# Nanobody variants against a DUF433 domain-containing protein

The target is a DUF433 domain-containing protein from a Chloroflexota bacterium.

Target sequence: MLVFEKEQVPLHYDKYGAVRVIGSRVTLDTIVSFFEQGESPEEIVDGFPTLRRADVYAIVSYYLKNKTAVRAYLREREKRAKTLRKKVETRSNTRDLKKRLLARQTAK

Starting nanobody, numbered sequentially like the target rather than by an antibody scheme: EVQLVESGGGLVQTGDSLRLSCAASGSDGEILGDAWFRQAPGKQRELVARVDSEGSTRYADFAKVRFTISRDTAKQTVYLQMSSLRPEDTAVYYCAVVDFFGIYWGQGTQVTVSS

Structure prediction before any mutation:
Amino acid sequence: MLVFEKEQVPLHYDKYGAVRVIGSRVTLDTIVSFFEQGESPEEIVDGFPTLRRADVYAIVSYYLKNKTAVRAYLREREKRAKTLRKKVETRSNTRDLKKRLLARQTAK
Amino acid sequence: EVQLVESGGGLVQTGDSLRLSCAASGSDGEILGDAWFRQAPGKQRELVARVDSEGSTRYADFAKVRFTISRDTAKQTVYLQMSSLRPEDTAVYYCAVVDFFGIYWGQGTQVTVSS
């Protein structure tokens, strides 16, 4: 018997308020931007190795049902882009340490 | 903030070649993908070519034979080599750069191909 339950959209907020695909570094911004330029969910997923087909379809469906809210979110992202980038750039010192640790691990 | 500078457009004749460049400046090198799109007057913007973070490329059908996308990671520049240009290639060409923070679009460079 088929069961028809609500599924969560595969999106999450990061600690700086950007919405990203679960399991990927790709943002909601990127998916919506390509979709609005005429890319299908299939074409979008083919362009990013970390994306899964079902996730991109779910996200596009979510966007189509919530255009006003998503467009408002995207406008606020543009206004705060410099501030958000500055916060992530400060965190990148930690990421740089992670890169050095991974380099040592790979060299073994 | 990533700044994109597109160049290489212009007026050319049918059969000519052009090389478009999109130089990105900004933060480190967390590029998730690059793409070229184009928009002719009165038409919707459409993909021309894309290259992902692993170097895999994808082309629109009209571009598969005549156009080549490439990336110079050291210069943070993406290129579109266009050969055998036709009047229907006349459009504004936009680069798109996807990084950790999101997607950025260039201002566009005009390509006009005369008969």

All structures and effects below are model predictions, plausible but never measured.

## 1. F100→S

After F100→S in CDR3, the binder is predicted to gain affinity over the starting design. F100 packs against target R20 and R25 and hydrogen-bonds to R20 through its backbone. Serine keeps that bond and the R25 contact, which suggests that the ring is dispensable and that a small polar group suits this arginine-rich patch. This variant becomes the current lead.

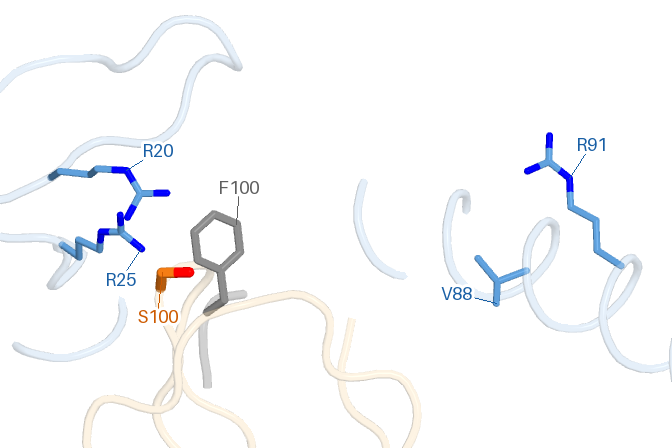
F100→S near target R20 and R25, with the old side chain in gray, the new one in orange and target residues in blue. In every panel, a dashed line is a polar contact in that particular model; the discussion ignores those that don't recur across predictions.

## 2. F101→R

The predicted effect of F101→R, also in CDR3, is beneficial. Both residues hydrogen-bond to target R77 through the backbone, and binder W105 loses its packing on target F34. These contacts do not explain the gain. R101 is carried forward.

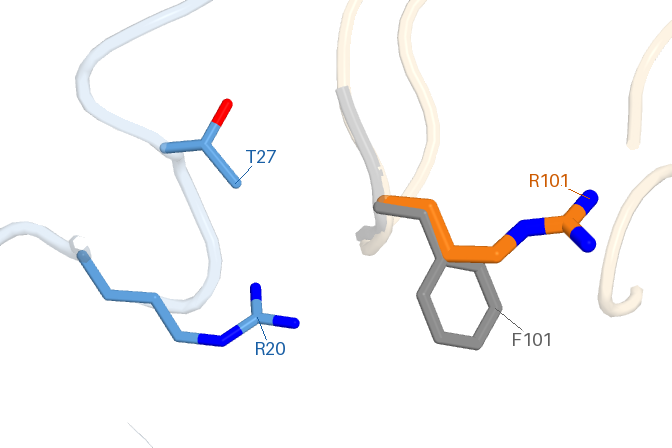
F101→R, with target R20 and T27.

## 3. V98→A

Bearing V98→A in CDR3, the binder is expected to bind much less strongly than the current lead. Valine packs against target T30, F34 and F48, whereas alanine reaches only F48. With the surrounding binder residues as they stand, losing two methyl groups probably leaves this hydrophobic patch underfilled. V98 stays.

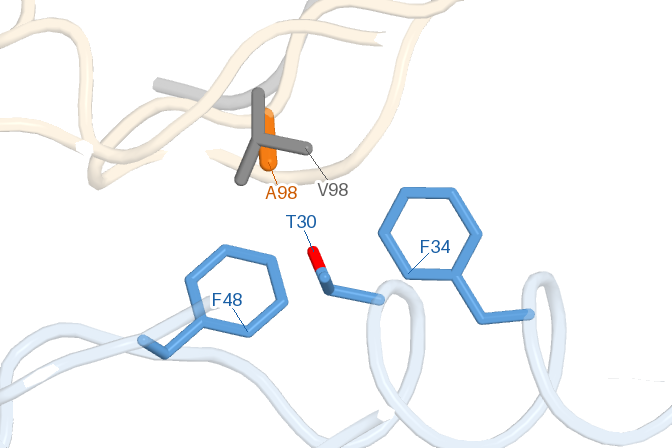
V98→A, with target T30, F34 and F48.

## 4. S56→R and I103→F

In the model, the double mutant S56→R (CDR2) and I103→F (CDR3) looks like a step backward. Position 56 goes from no stable contact to grazing target P49, while F103 covers the same target residues as isoleucine: T30, S33 and F34. Binder W105 loses its hydrogen bond to target S33, and binder E1 and F37 lose packing on target R85 and E39, respectively. The larger ring may disturb its neighbors, but the two mutations cannot be separated, and neither is kept.

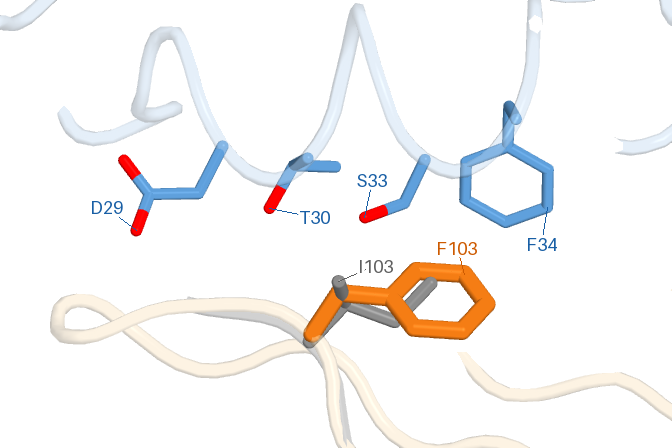
I103→F, with target D29, T30, S33 and F34.

## 5. G33→M and I103→F

Benchmarked against the current lead, the variant combining G33→M (CDR1) with I103→F ranks lower for predicted binding. Methionine packs against target F34, G47 and F48, where glycine only brushes F48, and binder R50 gains a salt bridge to target D46. F103 again adds no new partner, and the W105 hydrogen bond and the packing of binder F37 on target E39 again disappear. The repetition suggests that the ring fits poorly in this setting. The current lead is unchanged.

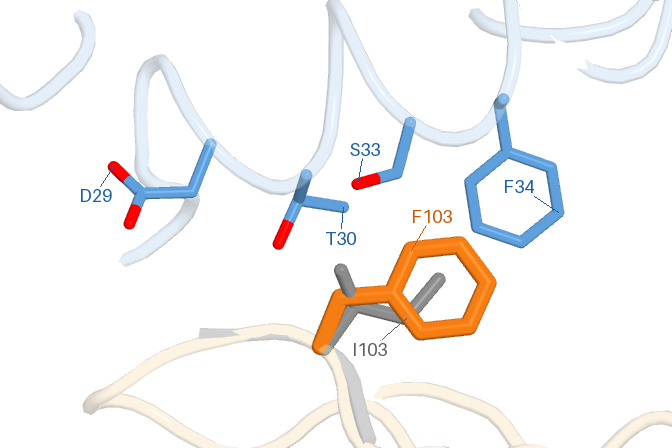
I103→F, shown with target D29, T30, S33 and F34.

## 6. G33→M and D52→N

After G33→M and D52→N (CDR2), the binder shows a computed gain in affinity. M33 again covers target F34, G47 and F48. N52 trades the packing of aspartate on target P49 for a hydrogen bond to the backbone of target G47, and binder R50 switches its salt bridge from target E39 to D46.

Methionine plausibly fills a hydrophobic gap, while asparagine supplies a hydrogen-bond donor and removes a negative charge near an acidic loop. Neither is tested alone, so the credit is shared, and both are carried forward.

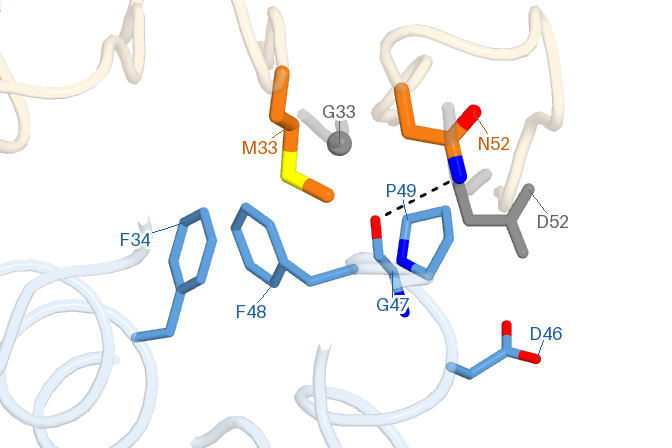
D52→N and G33→M, with target F34, D46, G47, F48 and P49.

## 7. R50→K and G102→R

The expected effect of R50→K (CDR2) with G102→R (CDR3) is detrimental. Lysine keeps the hydrogen bond to the backbone of target E43 but pairs with target E39 instead of D46. R102 forms a salt bridge to target E78, whereas glycine lies lightly against target T27 and T30. Binder N52 loses its bond to target G47. The added salt bridge is evidently not enough, though either mutation could cause the loss. Both are dropped.

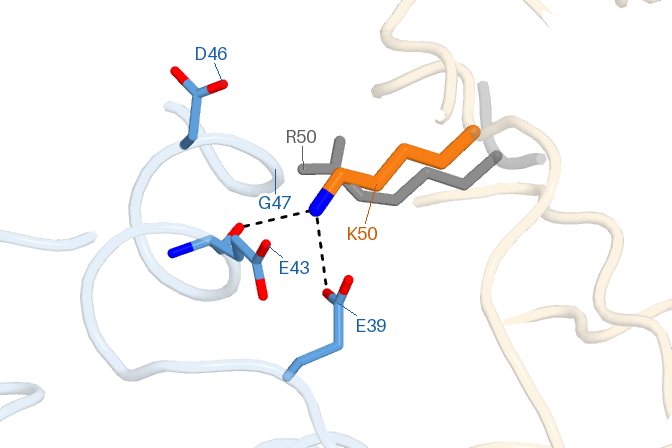
R50→K, with target E39, E43, D46 and G47.

## 8. E54→Y and G102→D

Bearing E54→Y (CDR2) and G102→D, the binder is predicted to bind far less strongly. Tyrosine packs on target P49, as glutamate does. D102 gains a salt bridge to target R77 but sits close to the like charge of target D29, and binder W105 loses contact with target Q37. Repulsion or crowding at position 102 is a plausible cause, although Y54 may contribute. Neither is retained.

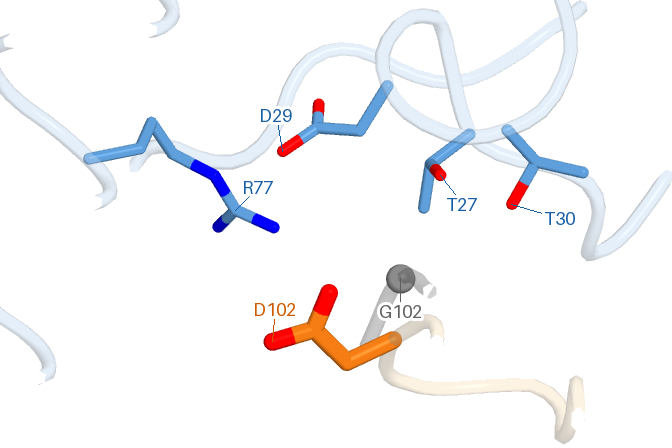
G102→D, with target T27, D29, T30 and R77.

## 9. R58→Y

The R58→Y mutant, altered in CDR2, looks like a setback for modelled binding. Tyrosine hydrogen-bonds to target E43, against which arginine packs, but binder N52 loses its bond to target G47. A neutral ring probably complements this acidic surface less well than a positive side chain. R58 stays.

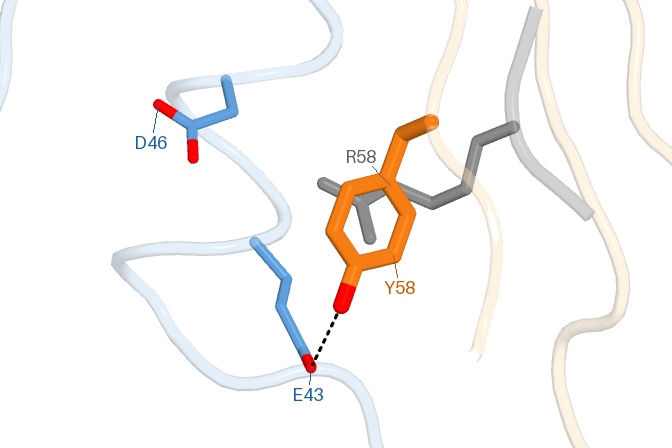
R58→Y, with target E43 and D46.

## 10. N52→S and S100→L

Against the current lead, the N52→S and S100→L variant ranks far lower for predicted binding. The shorter S52 only skims target G47 and loses the hydrogen bond to its backbone. L100 keeps the contacts of serine with target R20 and R25, but the binder shifts on the target. Both the lost bond and hydrophobic bulk beside the arginines could matter. The pair is discarded.

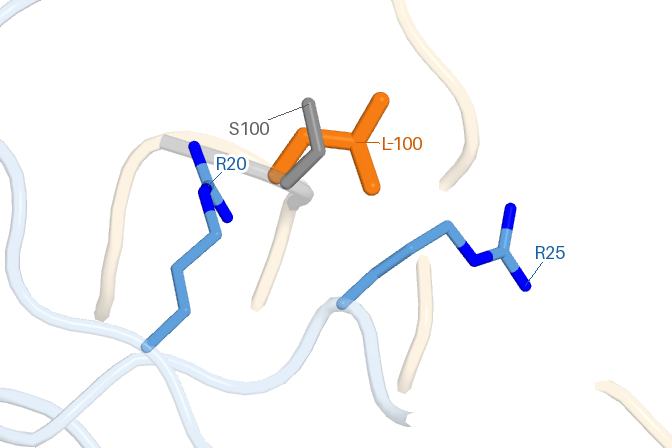
S100→L, with target R20 and R25.

## 11. V98→A

After V98→A, now in a binder carrying M33 and N52, predicted affinity is roughly on a par with the current lead. Alanine gives up target F34 and keeps only faint contact with target T30 and F48. Binder M33 also loses F34, while binder L32 gains packing on target V26 and binder W105 a hydrogen bond to target S33.

The same mutation carries a large predicted cost in variant 3. M33 may now cover enough of the patch to make valine less important. With no clear gain, V98 remains.

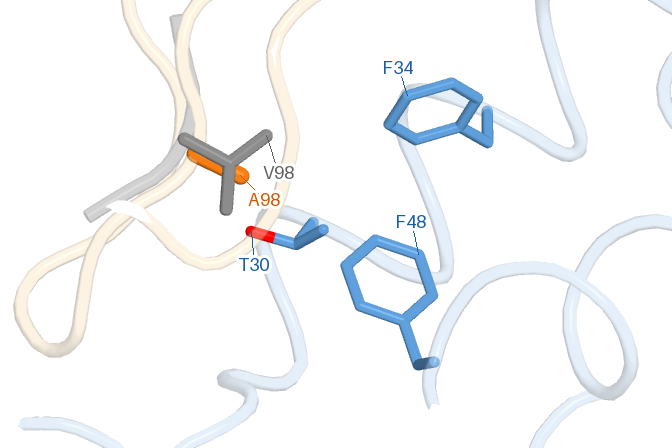
V98→A, shown with target T30, F34 and F48.

## 12. R58→L

The computed effect of R58→L on affinity is detrimental. Leucine still packs on target E43, but binder R50 moves from target D46 to E39, and binder M33 loses target F34. Both neutral replacements at position 58 fare worse, which suggests that the charge matters beyond simple contact. Arginine is retained.

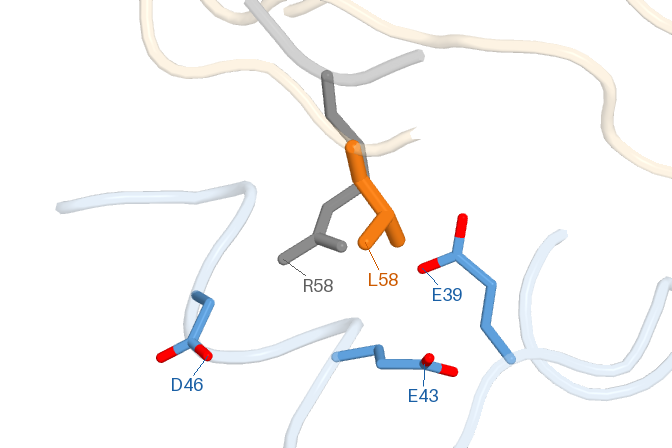
R58→L, with target E39, E43 and D46.

## 13. N52→I and S100→G

Bearing N52→I and S100→G, the binder is expected to bind much more weakly. Isoleucine packs on target G47 and P49, but its side chain cannot hydrogen-bond, and binder E54 loses its contact with P49. Glycine keeps the backbone bond to target R20 but gives up target R25 and may loosen the loop. As in variant 10, both positions change together, so the loss cannot be assigned to either. N52 and S100 stay.

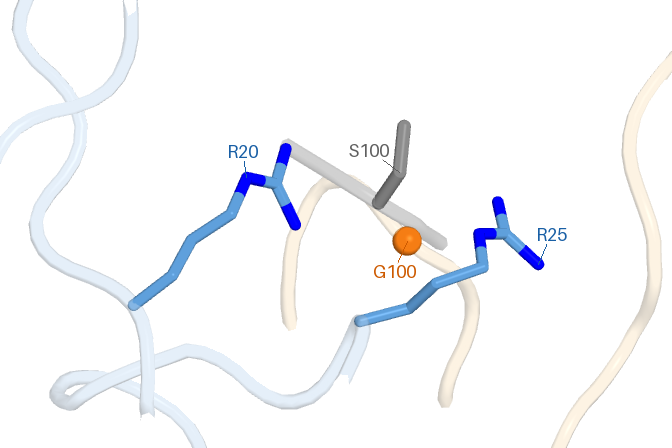
S100→G, with target R20 and R25.

## 14. G102→L

The G102→L mutant looks like a large step backward in the prediction. Leucine exchanges the light contacts of glycine with target T27 and T30 for equally marginal ones with target D29, R77 and A81, and binder F37 loses target F34. This single mutation suggests that the site has little use for bulk, consistent with the variants carrying arginine or aspartate there. G102 is kept.

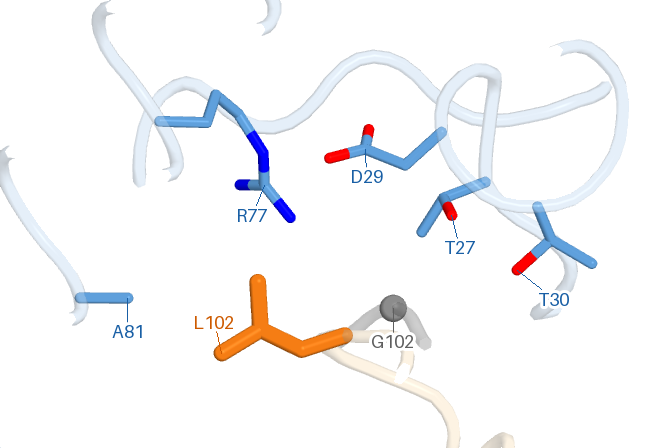
G102→L, with target T27, D29, T30, R77 and A81.

## 15. V98→A and I103→F

Benchmarked against the current lead, the V98→A and I103→F variant ranks higher for predicted binding. A98 retains only target T30, but F103 spans target D29, T30, S33 and F34, where isoleucine in the current lead covers only the last two. Binder R50 gains packing on target F34 and moves its salt bridge from D46 back to E39.

V98→A alone is about neutral in this background, so phenylalanine makes the difference here, although both variants placing it alongside V98 fare worse. The likely explanation is that alanine makes room for the ring to settle against the target helix. Both mutations are carried forward.

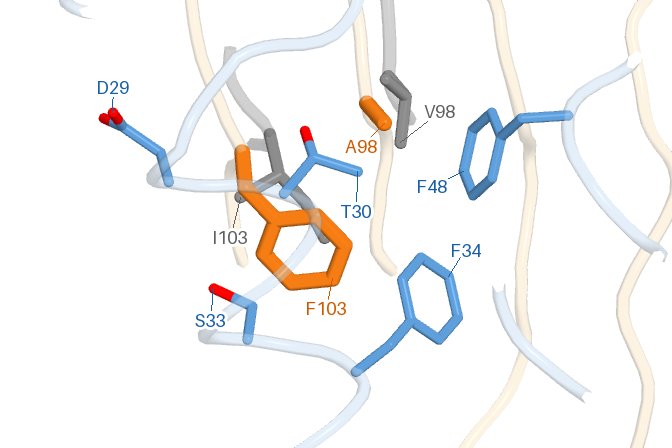
I103→F and V98→A, with target D29, T30, S33, F34 and F48.

## 16. G26→R

After G26→R in CDR1, predicted affinity is about level with the current lead. Neither residue makes a lasting contact with the target, so the added charge probably has nothing to act on. The mutation is not adopted.

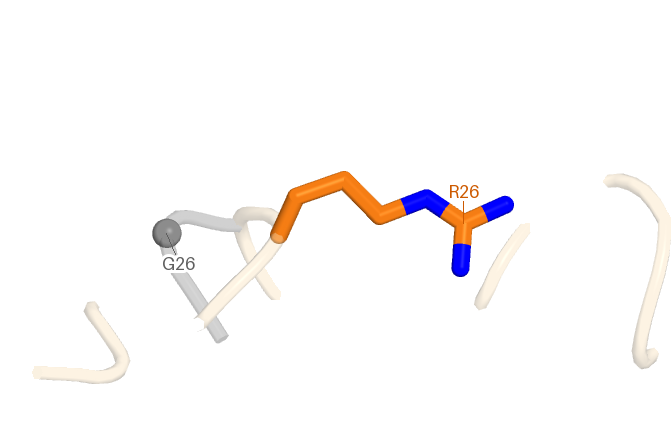
G26→R, with the old binder overlaid on the new pose and no target residue near enough to draw.

## 17. G26→D and G102→A

Little or no effect on affinity is expected from G26→D with G102→A. Position 26 remains out of contact, and A102 brushes target T27, D29, T30 and R77 just as glycine does. A methyl group thus appears tolerable where larger side chains fare poorly. The current lead stands.

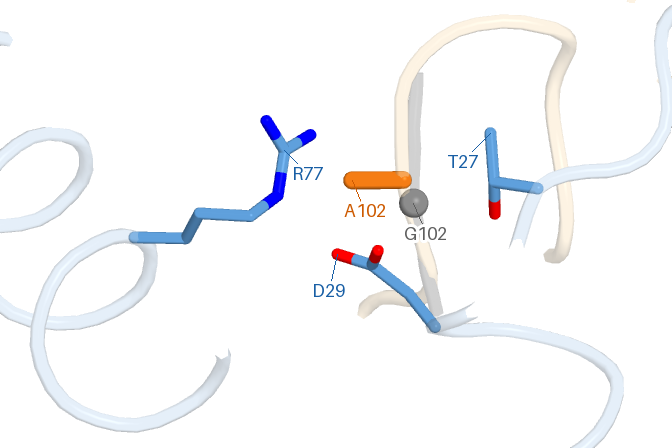
G102→A, with target T27, D29 and R77.

## 18. E30→L and F103→Y

Bearing E30→L (CDR1) and F103→Y, the binder is predicted to bind far less strongly. Leucine replaces the salt bridge to target R25 with packing alone, and tyrosine keeps target D29, T30 and S33 but loses F34. The bond from binder N52 to target G47 and the salt bridge from binder R58 to target E39 also disappear. Either the lost charge pair or a poorly accommodated hydroxyl could be responsible. Neither mutation is kept.

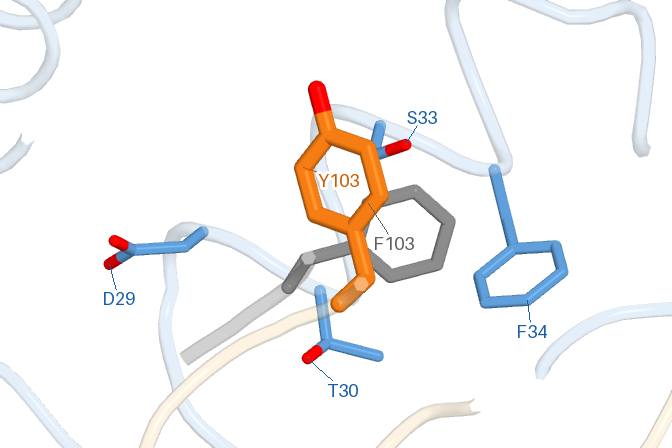
F103→Y, with target D29, T30, S33 and F34.

## 19. F103→R

The F103→R mutant looks like a step down in modelled affinity. Arginine leaves target D29 and T30, hydrogen-bonds to target S33 and Q37, and forms a salt bridge with target E39. The binder shifts, and its F37 and R50 both lose packing on target F34. The new polar bonds apparently do not repay the disrupted hydrophobic contacts. F103 stays.

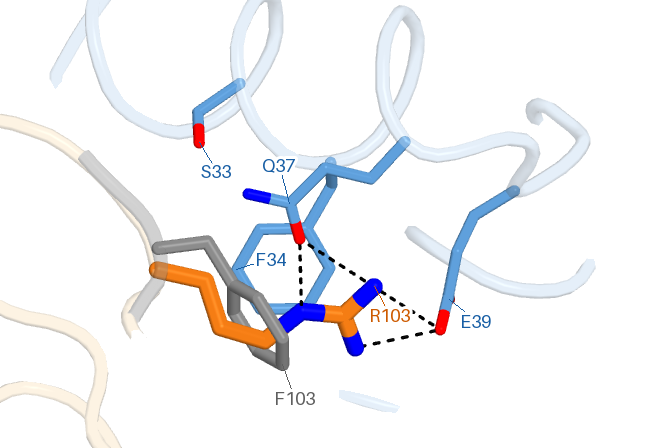
F103→R, with the old binder overlaid on the new pose and target S33, F34, Q37 and E39 drawn.

## Best design

Variant 15 is the best overall, carrying G33→M, D52→N, V98→A, F100→S, F101→R and I103→F. It is predicted to bind far better than the starting design, and its interface is modelled with confidence.

Final sequence: EVQLVESGGGLVQTGDSLRLSCAASGSDGEILMDAWFRQAPGKQRELVARVNSEGSTRYADFAKVRFTISRDTAKQTVYLQMSSLRPEDTAVYYCAVADSRGFYWGQGTQVTVSS

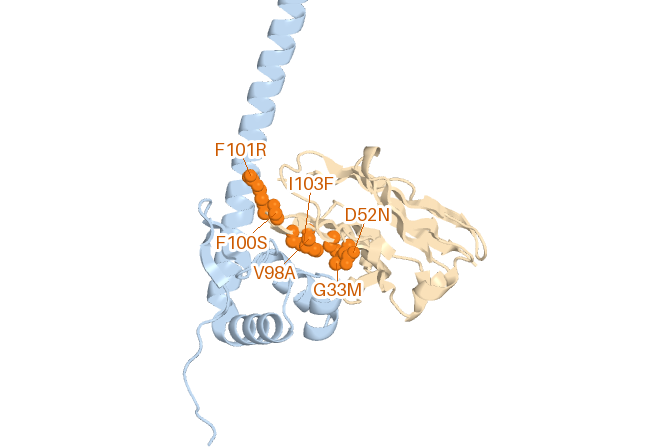
The final complex, with the target in pale blue, the binder in pale orange and side chains that differ from the start as orange spheres.

## What the target wants from a binder

The predictions favor well-fitted hydrophobic coverage of target T30, F34 and F48, supplied by binder L32, M33, F37, A98 and F103. Positions 98 and 103 are best chosen together, since phenylalanine at 103 helps only alongside the smaller alanine at 98.

Around this core, the model favors complementary polar groups. Binder R50 and R58 face target E39 and E43, binder N52 hydrogen-bonds to the backbone of target G47, and binder E30 and S100 engage target R25. The backbone at binder positions 100 and 101 bonds to target R20 and R77, with serine and arginine each preferred to the original phenylalanine. Some of these preferences, notably E30, R50 and N52, rest only on paired mutations.

The predictions argue against side chains larger than alanine at binder position 102, neutral replacements for R58, and trading the packing of F103 for polar bonds. Position 26 makes no stable contact and offers no predicted gain with either charge.